# Side-chain changes in a minibinder against a DUF2958 domain-containing protein

The target was a DUF2958 domain-containing protein.

Target sequence: MTLFFEDEYDQLLENGRNFNEASDDKPVVKLFMTNTNCCWLISEINPEYPEIAFGLCDLGMGFPELGFVDLNELRQARGFFRVLCRDENFEGAYPISVYAEAARNAQRIVTDEASLKEAAIKLKIS

Starting minibinder sequence: DESARDRFLRRIIRFFPRTRRSLAELRAGVDTDDEDARAAIRQRLLSLKGQVLNARRLFLRVYGGGDDDIARVFMAQFEELLRTADELLERLE

Computed backbone of the complex, before any changes:
Amino acid sequence: MTLFFEDEYDQLLENGRNFNEASDDKPVVKLFMTNTNCCWLISEINPEYPEIAFGLCDLGMGFPELGFVDLNELRQARGFFRVLCRDENFEGAYPISVYAEAARNAQRIVTDEASLKEAAIKLKIS
Amino acid sequence: DESARDRFLRRIIRFFPRTRRSLAELRAGVDTDDEDARAAIRQRLLSLKGQVLNARRLFLRVYGGGDDDIARVFMAQFEELLRTADELLERLE
Repeated sequence: MTLFFEDEYDQLLENGRNFNEASDDKPVVKLFMTNTNCCWLISEINPEYPEIAFGLCDLGMGFPELGFVDLNELRQARGFFRVLCRDENFEGAYPISVYAEAARNAQRIVTDEASLKEAAIKLKIS
Repeated sequence: DESARDRFLRRIIRFFPRTRRSLAELRAGVDTDDEDARAAIRQRLLSLKGQVLNARRLFLRVYGGGDDDIARVFMAQFEELLRTADELLERLE
């Protein structure tokens, strides 16, 4: 099972390479773990420490947060009934900060246009 | 490479104030009498604590458990955040 297509991985590395204090990249890939409520929107990979990614992390506790993801630990967490999967239907359309705001409102990662538009408007007013 | 390490450190530096702000928001609500609100705050604190523990673990892996001044400053920040989260969790017991 492939977590990243080659062009997605290249984009994640490019986002990590270009990181600065103003960065607010679109997530590139959505990952999830079967038989759990865990999923992640990944927006960058550190090119010098490529096991370290950054994104929106939803561990199924009702409070998704932006944070670091250890890709090796994520792969190693697979086991009995847990399979790490790529959501093939996901395409990032907004900066990851918009996804984080929408997730805060919904208490889970959401990707529907209505939720994202509402979050984008709210971020501009705040 | 110091350049690569510096880029990682800048990401960690942004993590600290974001997390501190989230904890401050939760602190404002821990004294409520609403038991449903208290339970929600407890779950959010556990989630934030998990993120801090994860960030600390990744930091230590990049720095190899270093004992220099930079490592000590960052570890102090992680420990302060964890202590704050634990204090708030205790107030919710």

All structures and shifts in binding described here were computed from predicted interfaces, and none was measured.

## 1. L48S and R61Y

According to the prediction, L48S and R61Y together made the binder worse at holding the target. Both positions lay in binder helix 2, where Leu48 had rested against target Phe63 and Glu65, and Arg61 had formed a salt bridge with target Asp70. The candidate could not be placed reliably on the target. Lost nonpolar bulk or lost charge pairing may have been responsible, and the starting sequence remained the working design.

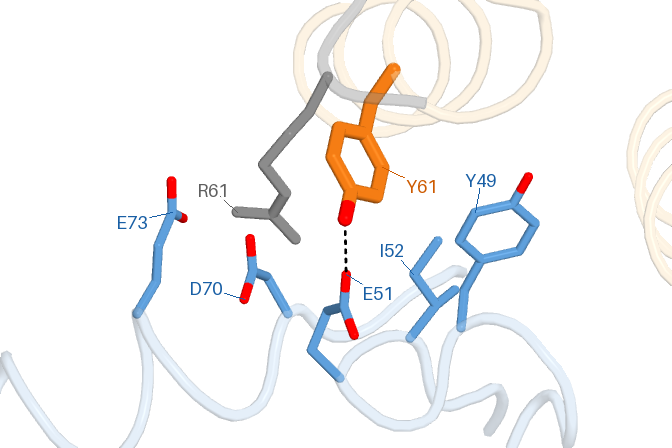
Binder change R61Y is shown with the old side chain in gray, the new one in orange, and target Tyr49, Glu51, Ile52, Asp70 and Glu73 in blue. Each close-up shows one of several predicted models, with close polar atoms joined by dashes; only those that persist from model to model count as bonds in the text.

## 2. R7E and R44V

In the model, R7E and R44V rendered the binder far less sticky toward the target. Binder Arg7, in helix 1, had paired with target Glu48, while Arg44, in helix 2, had lain against target Phe63, near the like-charged target Arg104. No dependable arrangement emerged for the candidate. A glutamate facing Glu48 may have been repelled, but its effect could not be separated from that of the valine. Neither change was kept.

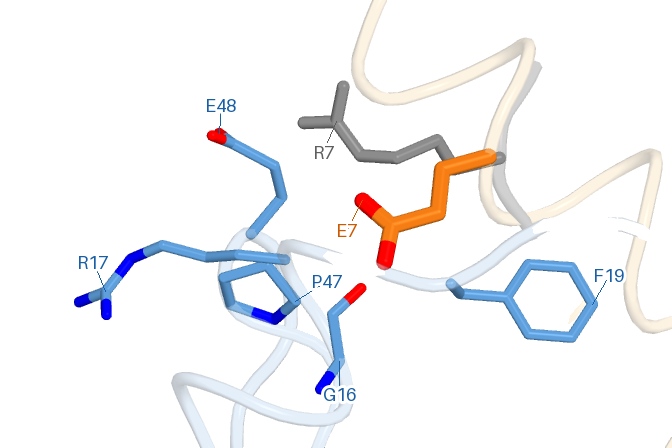
Binder change R7E is shown with target Gly16, Arg17, Phe19, Pro47 and Glu48.

## 3. Q43W and V62Y

The expected effect of Q43W and V62Y was that binding became neither stronger nor weaker. In binder helix 2, Gln43 had only grazed target Met61, whereas tryptophan lay against both Met61 and Phe63. Binder Tyr62 kept the valine's contact with target Tyr49, reached Ile52 and hydrogen-bonded to Glu51. The added contacts brought no evident benefit, and the working design was unchanged.

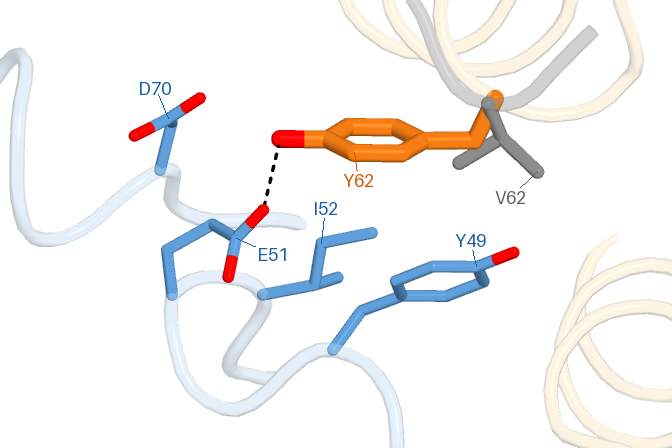
Binder change V62Y is shown with target Tyr49, Glu51, Ile52 and Asp70.

## 4. I12R

By the calculation, I12R appeared to compromise binding. Ile12, in binder helix 1, had sat against the ring of target Phe68, and the arginine variant had no trustworthy docked structure. This aromatic surface probably suited a compact hydrocarbon side chain better than a long, charged one that is costly to remove from water. Ile12 was retained.

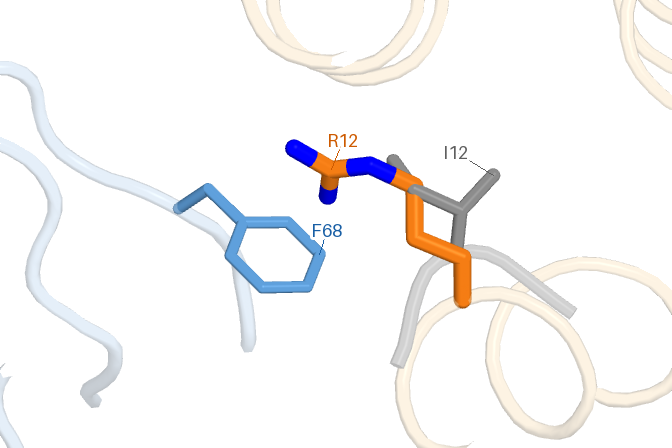
Binder change I12R is shown beside target Phe68.

## 5. R44F and R57Y

The variant carrying R44F and R57Y, set against the working design, was predicted to be a roughly equivalent binder. In binder helix 2, Phe44 kept the contact with target Phe63, added Met61 and Gly62, and removed a positive charge near target Arg104. Binder Arg57 had formed a salt bridge with target Glu73, but tyrosine only brushed Asp70 and Glu73. A gain and a loss may have cancelled, or both changes may have mattered little. Neither was adopted.

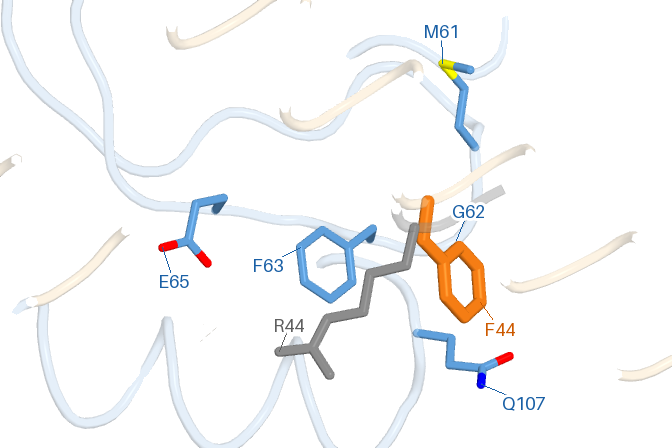
Binder change R44F is shown with target Met61, Gly62, Phe63, Glu65 and Gln107.

## 6. R11Y and Q43T

Together, R11Y and Q43T were a loss for predicted binding. In binder helix 1, Arg11 had contacted target Phe19 and Phe68, formed a salt bridge with Glu44 and hydrogen-bonded to the Gly16 backbone. Gln43, in binder helix 2, had scarcely reached target Met61. The candidate's placement was too uncertain to reveal new contacts. Losing the arginine's mix of charge and packing seemed the likelier cause, although it was not tested alone. Both changes were discarded.

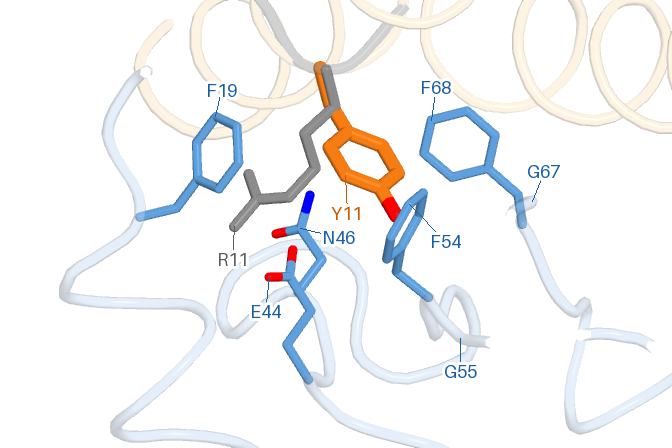
Binder change R11Y is overlaid on the earlier design's pose, among target residues including Phe19, Glu44, Phe54 and Phe68.

## 7. R7P

According to the prediction, R7P made the binder better at holding the target. Near the start of binder helix 1, the salt bridge to target Glu48 gave way to proline packing against target Pro47. Further along, binder Arg14 gained hydrogen bonds to the backbone of target Asn20 and Glu21. Proline is often tolerated in the first turn of a helix, and here it may have helped the helix settle against the target. R7P entered the working design.

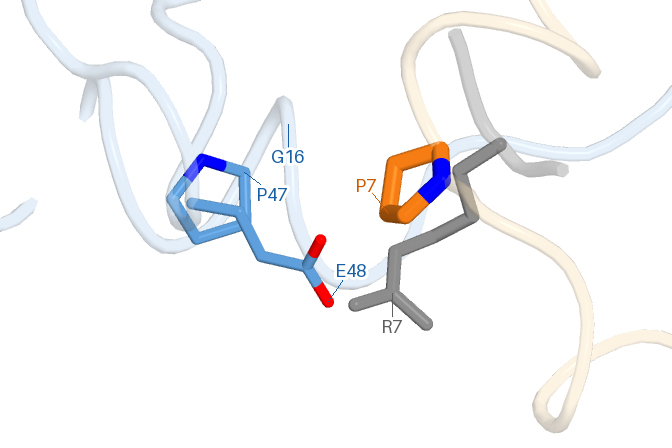
Binder change R7P is shown with target Gly16, Pro47 and Glu48.

## 8. R14V

As modelled, R14V rendered the binder stickier toward the target. Arg14, in binder helix 1, had leaned on target loop residues Phe19 and Glu21 while hydrogen-bonding to the backbone of Asn20 and Glu21. Valine preserved the packing without those bonds. A small, rigid, nonpolar side chain may have covered Phe19 at less cost than a flexible, charged one. The change was carried forward.

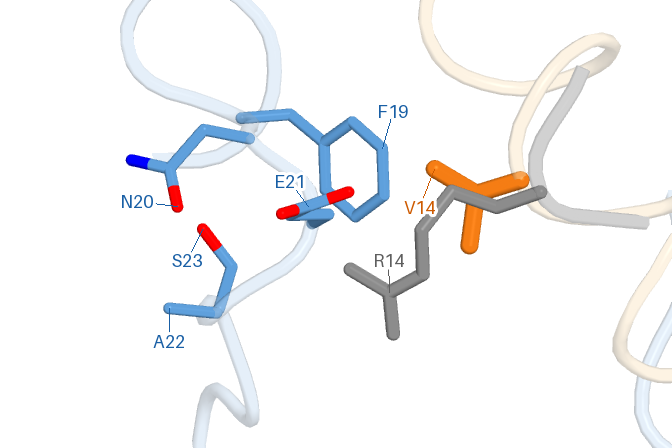
Binder change R14V is shown with target Phe19, Asn20, Glu21, Ala22 and Ser23.

## 9. S47F

The computed effect of S47F was that binding became much weaker. Ser47, in binder helix 2, had hydrogen-bonded to the backbone of target Phe63. Phenylalanine gave up that bond and pressed against target Cys57, Leu59, Phe63 and Glu65. The result suggested that a small polar group suited this spot beside the target backbone, and that wider packing was no substitute. The working design kept Ser47.

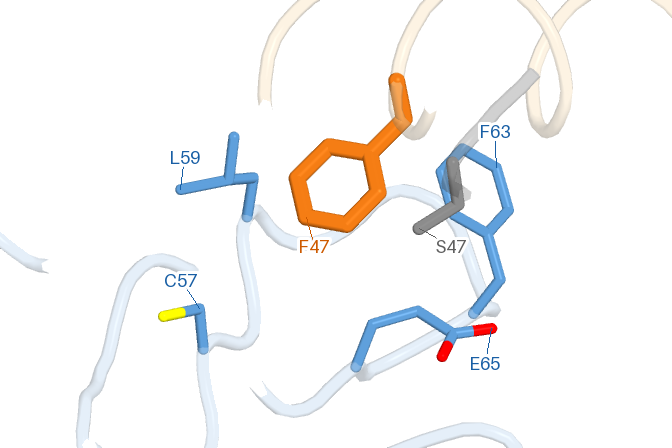
Binder change S47F is shown with target Cys57, Leu59, Phe63 and Glu65.

## 10. I13A and N54Q

In the calculation, I13A and N54Q together appeared to boost binding. Position 13, in binder helix 1, had no consistent contact with the target before or after. In helix 2, Asn54 had hydrogen-bonded to the backbone of target Phe68, whereas the longer glutamine packed against that residue, and binder Leu58 also reached target Ile52. Closer packing around Phe68 was a plausible explanation, though an indirect contribution from Ala13 could not be excluded. Both changes were kept.

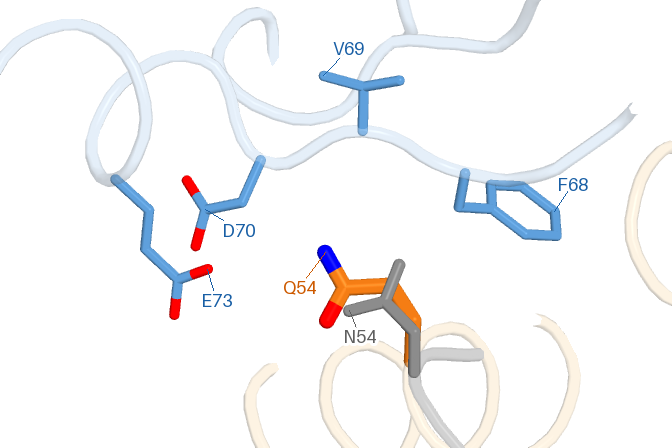
Binder change N54Q is shown with target Phe68, Val69, Asp70 and Glu73.

## 11. F8E and F15L

Compared with the working design, the variant with F8E and F15L was predicted to be a far weaker binder. In binder helix 1, Phe8 had covered target Ile52 and Phe68, and Phe15 had touched Phe68 in the starting complex. The model found no convincing placement for the candidate. A carboxylate would probably have been unfavorable on this hydrophobic patch, although losing the ring at position 15 may also have mattered. Both phenylalanines were retained.

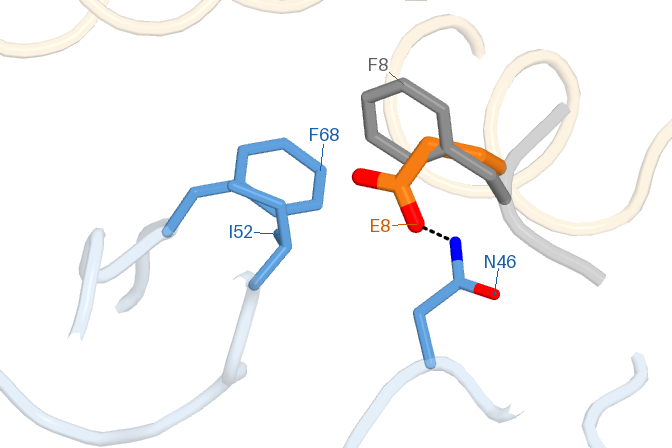
Binder change F8E is shown with target Asn46, Ile52 and Phe68.

## 12. Q54E and L58P

The combination of Q54E and L58P was a large loss for modelled binding. Binder Glu54 lost the glutamine's contact with target Phe68 and sat near the like charge of target Glu73. Binder Leu58 had spanned target Ile52, Phe68 and Asp70, but proline reached only Ile52. Repulsion, reduced packing and distortion of helix 2 by an internal proline could each have contributed. The candidate was set aside.

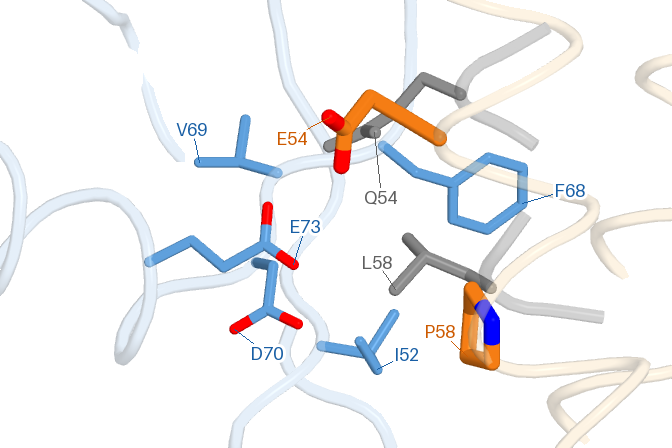
Binder changes Q54E and L58P are shown with target Ile52, Phe68, Val69, Asp70 and Glu73.

## 13. P17R and L58F

The prediction indicated that P17R and L58F made the binder better at holding the target. In binder helix 1, Pro17 had made no lasting contact, and arginine only skimmed target Glu21. In helix 2, Phe58 kept the leucine's contacts with target Ile52, Phe68 and Asp70 and added Val69, while binder Arg61 gained a salt bridge to target Glu51. The ring may have filled the hydrophobic patch more fully, and removing a proline may have steadied helix 1. Both changes joined the working design.

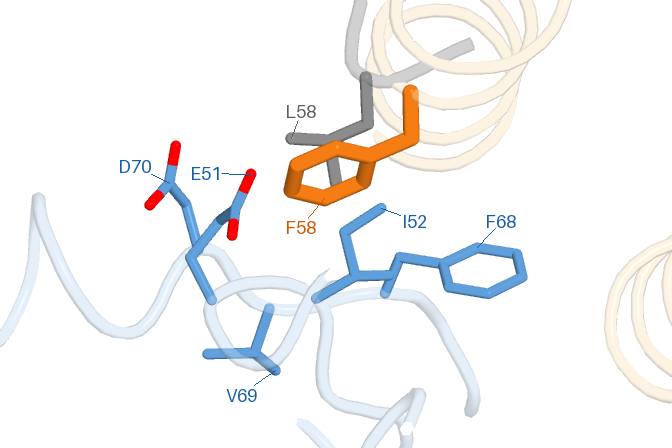
Binder change L58F is shown with target Glu51, Ile52, Phe68, Val69 and Asp70.

## 14. F16I and S22E

In the model, F16I and S22E left the binder less sticky toward the target. Neither Phe16 nor Ser22, both in binder helix 1, had engaged the target consistently. Ile16 did not do so either, while Glu22 lay near the likewise negative target Glu65. These contacts did not establish whether the added charge or an indirect effect of Ile16 was responsible. Neither change was kept.

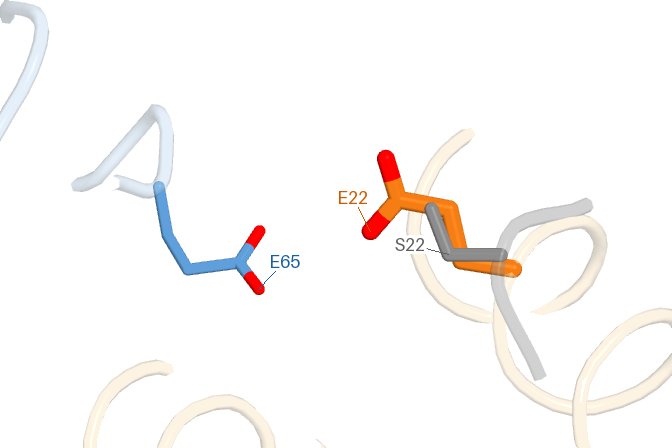
Binder change S22E is shown beside target Glu65.

## 15. E25Q

The expected effect of E25Q was that binding stayed about the same. Glu25, in binder helix 1, had formed a salt bridge with target Arg104, whereas the neutral glutamine made no persistent contact. That ion pair apparently contributed little, as is common when water competes for both charges. The working design kept Glu25.

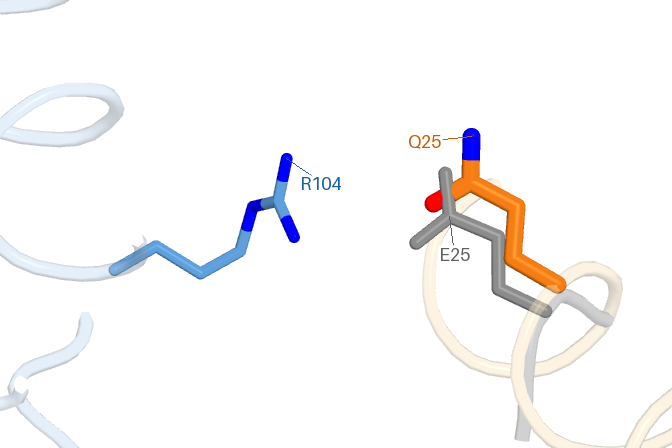
Binder change E25Q is shown beside target Arg104.

## 16. S22E

By the calculation, S22E alone appeared to compromise binding. In binder helix 1, Ser22 had lacked a regular target partner, whereas Glu22 formed a salt bridge with target Arg104 as binder Glu25 lost its own. Since removing the Glu25 bridge had been harmless in candidate 15, this exchange did not explain the decline. Glutamate at position 22 had thus fared poorly with or without F16I, and Ser22 was retained.

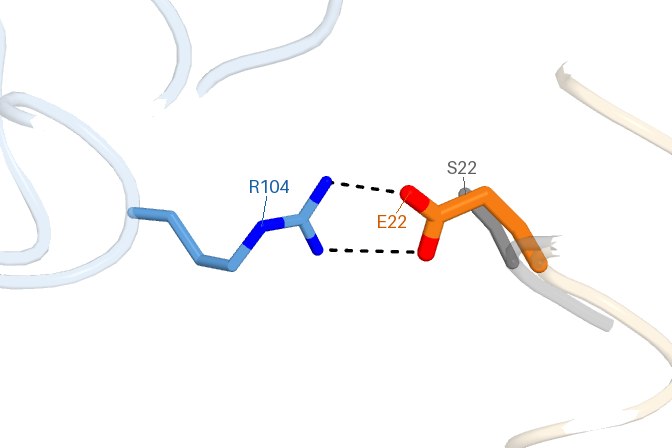
Binder change S22E is shown beside target Arg104.

## The resulting design and the target's preferences

The best design was candidate 13, which carried R7P, I13A, R14V, P17R, N54Q and L58F and was predicted to bind far better than the starting minibinder.

Final sequence: DESARDPFLRRIAVFFRRTRRSLAELRAGVDTDDEDARAAIRQRLLSLKGQVLQARRFFLRVYGGGDDDIARVFMAQFEELLRTADELLERLE

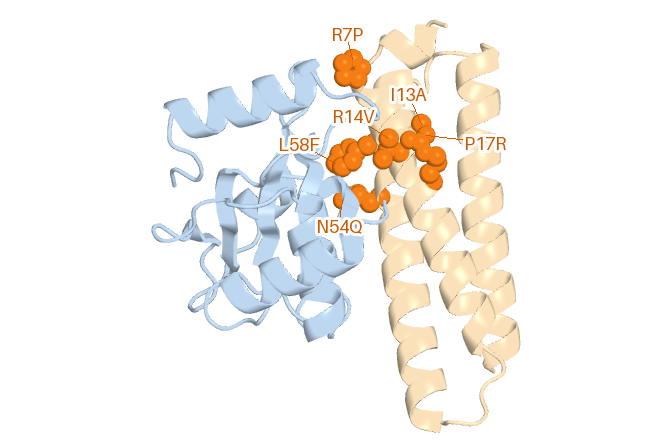
The whole final complex is shown with the target in pale blue, the binder in pale orange, and the side chains that differ from the start as orange spheres.

The predictions favored a binder that surrounded target Phe68 and the neighboring Ile52 with largely nonpolar surface. Binder Phe8 and Ile12 supplied it from helix 1, and Ala55, Phe58 and the uncharged Gln54 from helix 2. At target Phe19, valine was preferred to arginine at binder position 14, and proline was likewise preferred at position 7. Along the target loop bearing Phe63 and Glu65, the favored design kept a small hydrogen-bonding residue at binder position 47 and leucine at 48.

It also kept binder Arg11 paired with target Glu44, and binder Arg61 with target Glu51 and Asp70, although neither arginine was changed alone. Other salt bridges, from binder positions 7 and 25, were dispensable in the model.

The predictions argued against arginine at binder position 12, a bulky ring at 47 and glutamate at 22. On the less direct evidence of paired changes, they also disfavored acidic residues at 7, 8 and 54 and proline at 58. Extra contacts alone did not ensure stronger predicted binding: the favored side chains matched the size and polarity of the target surface they faced.